Designing a minibinder against TerB

The target is the tellurite resistance protein TerB from Bacteroidota, possibly just one domain of it.

Target sequence: MIGFFEHQYLSYKKNHIKNLLALAKVDGHMHEKEEALLYKIGKRYGLKDRQVKELVDSDEKHFMNVPDNHNDRMNLLYDLVLMVYADDVVDKHEIEFCEEAVEQFGMKKELVKWLLEEFHKGTPPPPDEWEEIKRAARENFSIQN

Starting binder sequence: MTDVEEIMQSKKKWMYKVFEKMKVYARSKGMSKKEIEALFQEGLEMFQKEREVVVKDEAKSPEDAKYIKEEFKKAIEDLKKKFREFLASQ

Modelled complex:
């Protein structure tokens, strides 16, 4: 079967969804609204519904795959915060997951609370504001090296 | 470093990583030189497709688009050189 590079490219896209699944399954159970949001996000990332379903139905444990640049890390956080707000109830375990993620990004965990406030109870910032938020996050919440 | 520069550093790293995996894969399958050449060409086509995606999604100006295209071009030319070395060792 000739498809090595296609498989590598598909795996690259799936890493984003795997990270969101790690959050959604943090207590071993995924809420219906979180699952619905995963399909929407998967479509935005160029995945077909069946590819997302395969990941959702997998009993494989999902580990955080840390993106290697600030832009991708913040765009992951954007979707993580959307997931936290998905059922209108902010779960403490999901917040802790996000805090652990931002520390793995080399950022202060206080960034999570700040982002939750920027999303105004689940209403994401417009694209122009998001670009400024990404810049401000790097400036104000990076762990100094 | 600008956001586009950091994005391109990340994309180039991924391209080189996938190329290294391709070499391991080709050796493990005992592929002929002709098969390895076809495989690498598939990789170049995927990298060119990713270039267009990155330009569309991340370029905020014509200068960004030019930078992205030049960085992809540099990486692809380097990978072609590394590929010729790899093929000669087979």
């Amino acid at each position: 079967m000739i498809g090595f590079f296609e498989h590598q490219y598909l795996s690259y896209k799936k890493n984003h969804i795997k990270n969101l699944l790690a959050l959604a399954k943090v207590d071993g159970h995924m809420h219906e609204k979180e699952e619905a949001l995963l399909y929407k996000i998967g479509k935005r990332y160029g995945l077909k519904d069946r590819q997302v379903k395969e990941l959702v139905d997998s009993d494989e444990k999902h580990f955080m795959n840390v993106p290697d640049n600030h832009n991708d890390r913040m765009n992951l956080l954007y979707d993580l915060v959307l997931m936290v707000y998905a059922d209108d109830v902010v779960d403490k375990h999901e917040i802790e997951f996000c805090e652990e993620a931002v520390e793995q990004f080399g950022m202060k965990k206080e960034l999570v609370k700040w982002l939750l406030e920027e999303f105004h109870k689940g209403t994401p910032p417009p694209p122009d504001e998001w670009e400024e938020i990404k810049r401000a996050a790097r400036e104000n919440f990076s762990i100094q090296n | 470093m600008t956001d586009v520069e950091e994005i391109m550093q990340s994309k180039k790293k991924w391209m080189y990583k996938v190329f290294e995996k391709m070499k391991v894969y080709a050796r493990s399958k005992g592929m002929s030189k002709k098969e390895i050449e076809a495989l690498f060409q598939e990789g170049l086509e995927m990298f060119q497709k990713e270039r267009e995606v990155v330009v569309k999604d991340e370029a905020k100006s014509p200068e960004d688009a030019k930078y992205i295209k030049e960085e992809f071009k540099k990486a692809i030319e380097d990978l072609k050189k590394k590929f010729r070395e790899f093929l000669a060792s087979q």

All structures and binding outcomes here come from prediction, and none has been measured.

Trial 1. With K11F, predicted binding deteriorates versus the starting design. K11, on the binder's first helix, hydrogen bonds to the target's Y12, whereas the variant cannot be placed on the target with confidence. Phenylalanine has neither a charge nor a side-chain donor, so the loss of lysine's polar tip is a plausible cause. We keep K11.

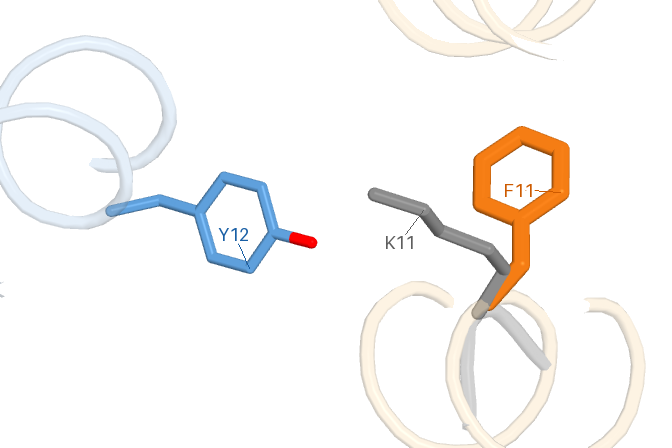
K11F beside the target's Y12, with the variant laid onto the earlier design's pose, the old side chain in gray, the new one in orange and target residues in blue. Only one of the repeated predictions is pictured each time, with dashes for its possible hydrogen bonds; only those that persist from model to model count as bonds in the text.

Trial 2. The next variant carries M22F, and its computed affinity increases relative to the starting design. On the first helix, both methionine and phenylalanine rest against the target's F4 and F5. A rigid aromatic ring probably fits these rings better than a flexible chain does. Elsewhere, the binder's K49 gains contact with the target's Y9. This variant becomes the best design so far.

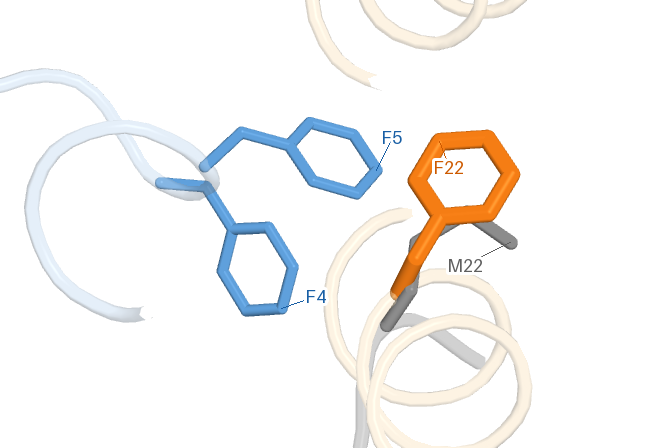
M22F with the target's F4 and F5.

Trial 3. F22Y likely leaves the binder neither tighter nor looser than the best design so far. Tyrosine keeps the packing against the target's F4 and F5, although the binder's S10 no longer lies against the target's N69. The ring seems to be what matters, and the added hydroxyl brings no evident benefit. F22 stays.

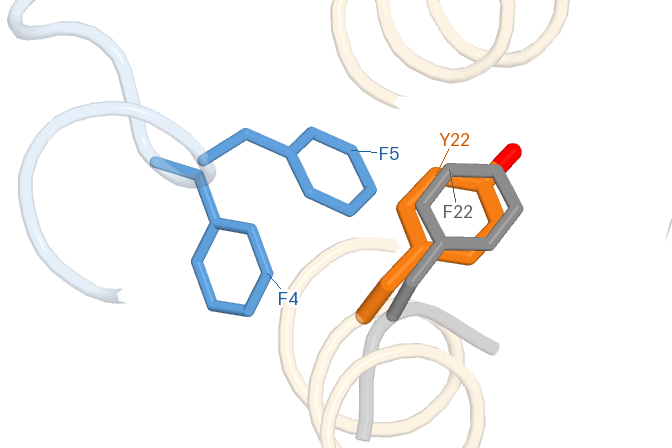
F22Y with the target's F4 and F5.

Trial 4. Judged against the best design so far, the K49I variant's modelled hold on the target is about the same. Position 49, on the second helix, leans on the target's Y9 with either side chain, and the binder's E50 gains a hydrogen bond to the target's Y12. Lysine's hydrocarbon stem may already supply what isoleucine offers. The swap is set aside.

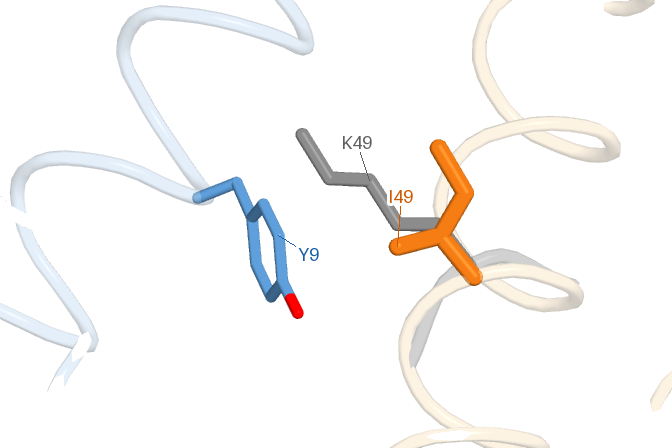
K49I with the target's Y9.

Trial 5. Introduced into this binder, K11A is a large setback for predicted binding. Lysine both hydrogen bonds to the target's Y12 and lies against its ring, while the alanine variant has no reliable placement. Since a bulky nonpolar residue also fares poorly here, we infer that the site favors lysine's combination of reach and a charged, hydrogen-bonding tip. K11 is retained.

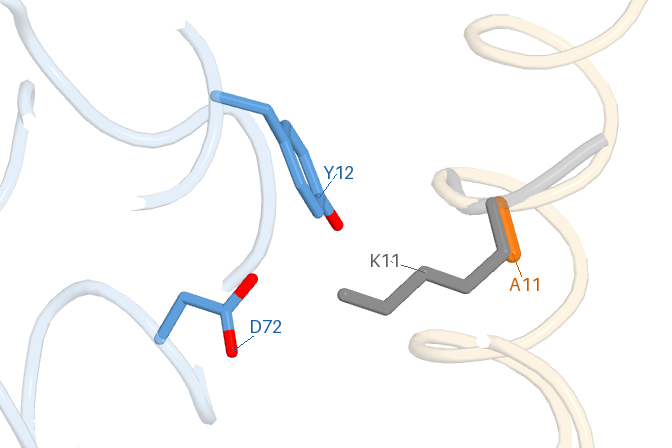
K11A near the target's Y12 and D72, with the variant laid onto the earlier design's pose.

Trial 6. With Y25F, predicted binding holds steady versus the best design so far. This first-helix residue sits against the target's F4 with or without its hydroxyl, which suggests that the ring does the work. We stay with Y25.

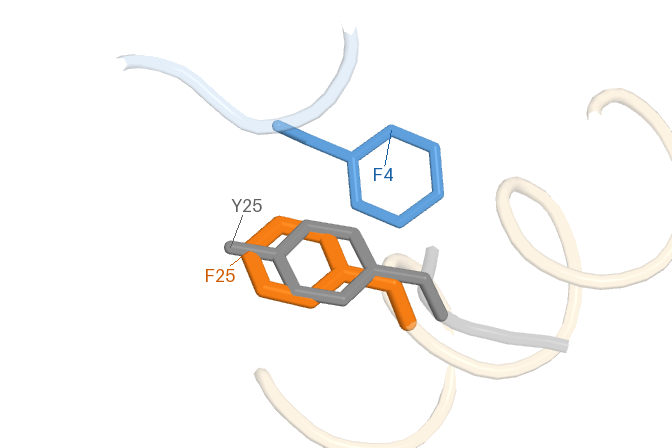
Y25F with the target's F4.

Trial 7. The K49F variant has a computed affinity that roughly matches the best design so far. Phenylalanine takes over lysine's contact with the target's Y9, and the binder's E50 gains a salt bridge to the target's K13. As with isoleucine, extra hydrophobic character appears to buy nothing here, and the swap is not kept.

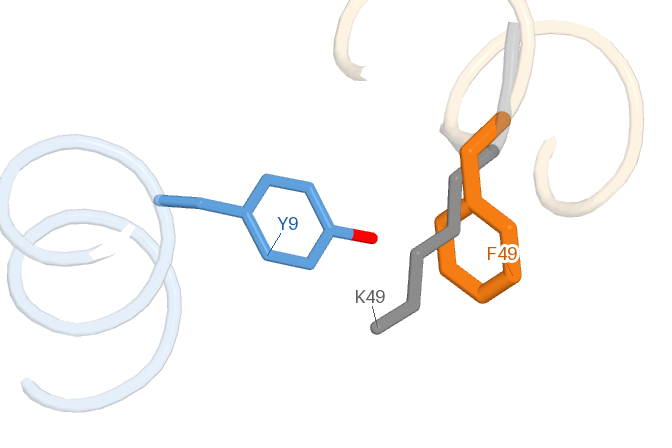
K49F with the target's Y9.

Trial 8. V18I+F22M likely makes a looser binder than the best design so far. Before the swaps, V18 on the first helix nestles against the target's F5 and Q8, and F22 against F4 and F5. Afterwards, the binding position is uncertain. Returning to methionine undoes the gain of trial 2 and could explain the decline, so we cannot tell whether the larger isoleucine also hurts. Both swaps are dropped.

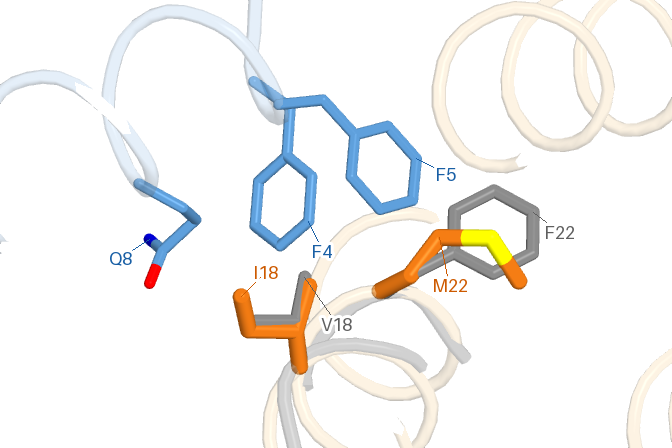
V18I+F22M with the target's F4, F5 and Q8.

Trial 9. Compared with the best design so far, the E6K+K11V variant's predicted hold is far looser. The binder's E6, early in the first helix, touches the target's N69, hydrogen bonds to the backbone of H70 and forms a salt bridge with R138. The variant yields no dependable arrangement on the target. Lysine at position 6 would bring positive charge toward R138, and valine at 11 cannot hydrogen bond to the target's Y12. Either could be costly, and neither is kept.

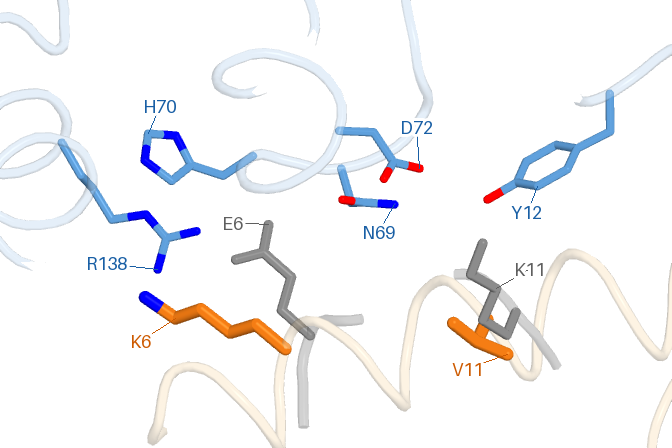
E6K+K11V with the target's Y12, N69, H70, D72 and R138.

Trial 10. Introduced together, K49H+A59G are an improvement for predicted binding. Histidine keeps the contact with the target's Y9, while loop position 59 makes no consistent contact before or after. In later models H49 also hydrogen bonds to Y9, so a compact polar ring may suit this spot. Glycine could instead help by letting the loop adjust, and the two effects cannot be separated. The pair gives us a new best design so far.

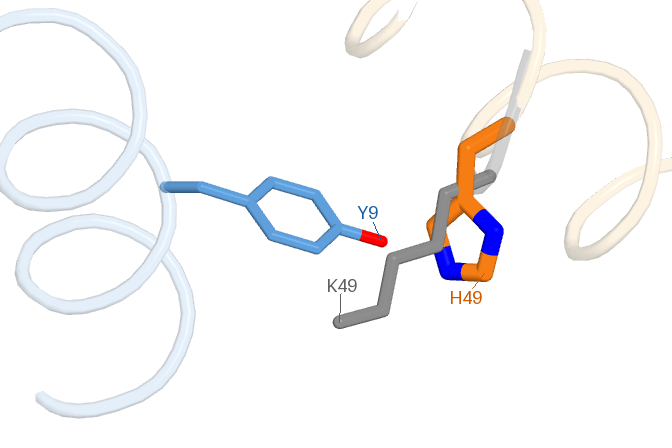
K49H with the target's Y9.

Trial 11. With I7L, predicted binding improves greatly over the best design so far. Isoleucine, on the first helix, sits against the target's N71, whereas leucine only grazes N69, N71 and D72. These local contacts do not explain the gain. Elsewhere, the binder's E50 settles against the target's Y12, and its E58 hydrogen bonds to the target's N75, despite approaching the similarly charged E131. Leucine favors helices more than isoleucine does and may let the binder seat differently. We carry I7L forward.

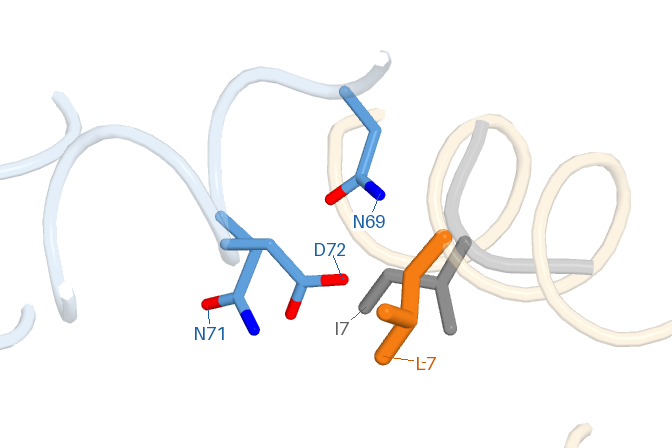
I7L with the target's N69, N71 and D72.

Trial 12. For L7A+K21Y, computed affinity falls sharply relative to the best design so far. Alanine still brushes the target's N69 and N71 but no longer D72, and tyrosine at first-helix position 21 meets the target's F4 as lysine does. The binder's E50 loses its hydrogen bond and packing with the target's Y12, and E58 trades its bond to the target's N75 for contact with N71. This partly reverses the changes seen with I7L, which points toward the loss of leucine, but K21Y may share the blame. Neither swap is kept.

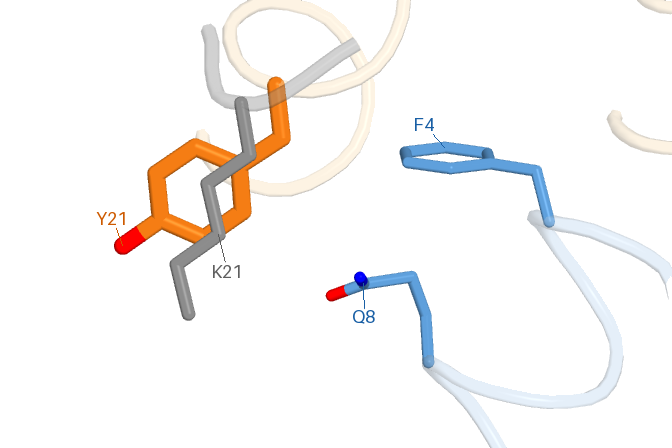
K21Y with the target's F4 and Q8.

Trial 13. E6D likely loosens binding relative to the best design so far. Aspartate preserves the contacts with the target's N69, the H70 backbone and R138. Farther away, the binder's K60 gains a salt bridge to the target's E131, while E58 loses its hydrogen bond to the target's N75. The shorter side chain may have to shift the binder to reach the same partners. E6 stays.

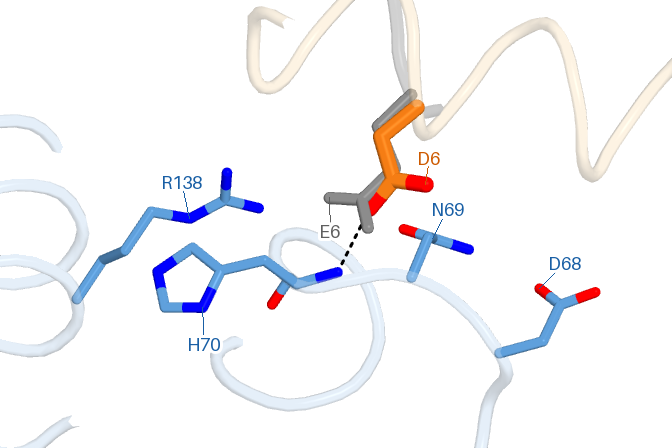
E6D with the target's D68, N69, H70 and R138.

Trial 14. Judged against the best design so far, the E6D+H49R variant's modelled hold is much looser. Aspartate still reaches the target's N69 and R138 but misses the H70 backbone. Arginine lies against the target's Y9 without histidine's hydrogen bond. The decline exceeds that of E6D alone, suggesting that H49R adds a cost, at least in this combination. Both swaps are dropped.

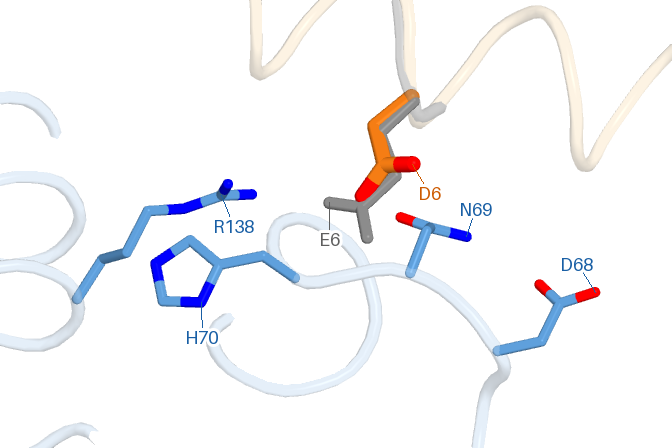
E6D, from the E6D+H49R variant, with the target's D68, N69, H70 and R138.

Trial 15. Introduced into the best design so far, S10K is a major setback for predicted binding. Serine on the first helix hydrogen bonds to the target's loop residues D68 and N69 and fits against N69. With lysine, no trustworthy complex emerges. A positive charge might seem attractive near D68, but the long side chain probably has no room where serine fits closely. We keep S10.

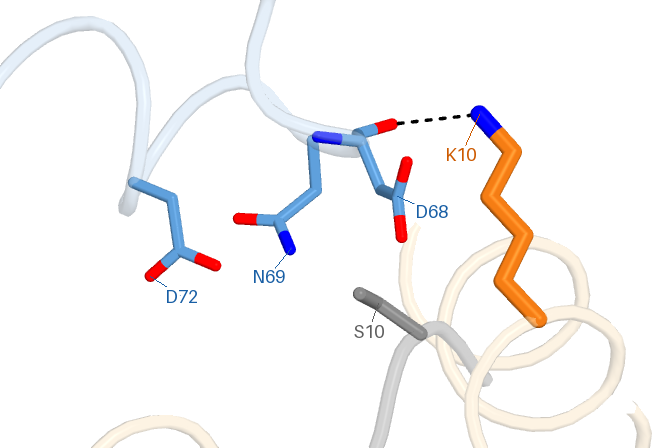
S10K with the target's D68, N69 and D72.

Trial 16. With F40V+M46H, both on the second helix, predicted binding deteriorates versus the best design so far. Position 40 only skims the target's F5 in either form. Histidine at 46 keeps methionine's contacts with the target's F5 and Y9 and adds the target's E6. The binder's D3 gains contact with the target's H70, and its K11 and E50 form salt bridges with the target's D72 and K13, respectively, but E50 stops resting on Y12. Added contacts thus need not mean improvement. Histidine may be too polar for this aromatic patch, or valine may underfill the binder's core. Neither swap is kept.

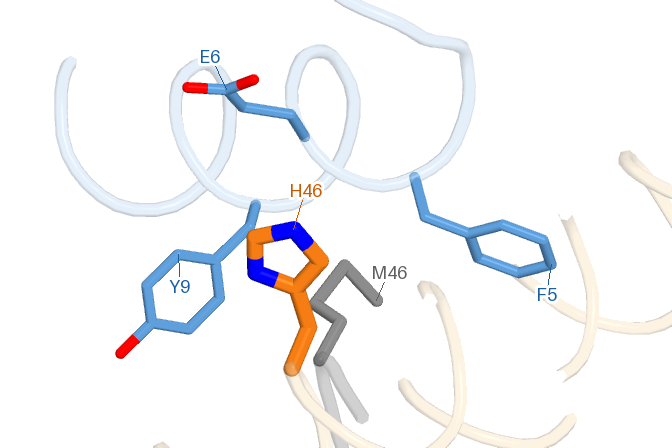
M46H with the target's F5, E6 and Y9.

The best design overall is that of trial 11. It carries I7L+M22F+K49H+A59G, has a confidently modelled interface and is predicted to bind far better than the starting design.

Final binder sequence: MTDVEELMQSKKKWMYKVFEKFKVYARSKGMSKKEIEALFQEGLEMFQHEREVVVKDEGKSPEDAKYIKEEFKKAIEDLKKKFREFLASQ

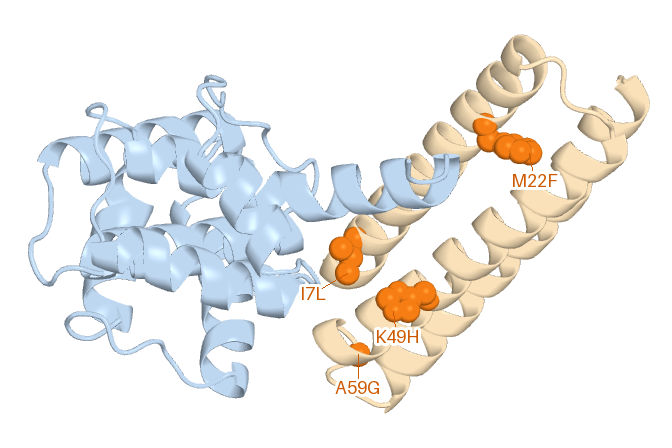
The whole final complex, with the target in pale blue, the binder in pale orange and the side chains that differ from the start as orange spheres.

The predictions favor a binder that covers the target's aromatic helix face, formed by F4, F5, Y9 and Y12. The binder's W14, V18, K21, F22, Y25, L39 and M46 supply this packing. Position 22 prefers an aromatic ring to methionine, and either phenylalanine or tyrosine serves at 22 and 25. Beside the target's Y9 and Y12, the models favor hydrogen-bonding partners: lysine at 11, the untested E50, and histidine at 49, whose gain comes paired with glycine at 59.

Near the target's D68 to H70 and R138, the predictions favor a small polar serine at binder position 10 and the reach and negative charge of glutamate at 6. Leucine is preferred at 7, although its own contacts are slight. They argue against nonpolar replacements for K11, lysine at 10 and aspartate at 6. Lysine at 6, alanine at 7, isoleucine at 18, tyrosine at 21, valine at 40, histidine at 46 and arginine at 49 are suspect only as parts of unfavorable pairs.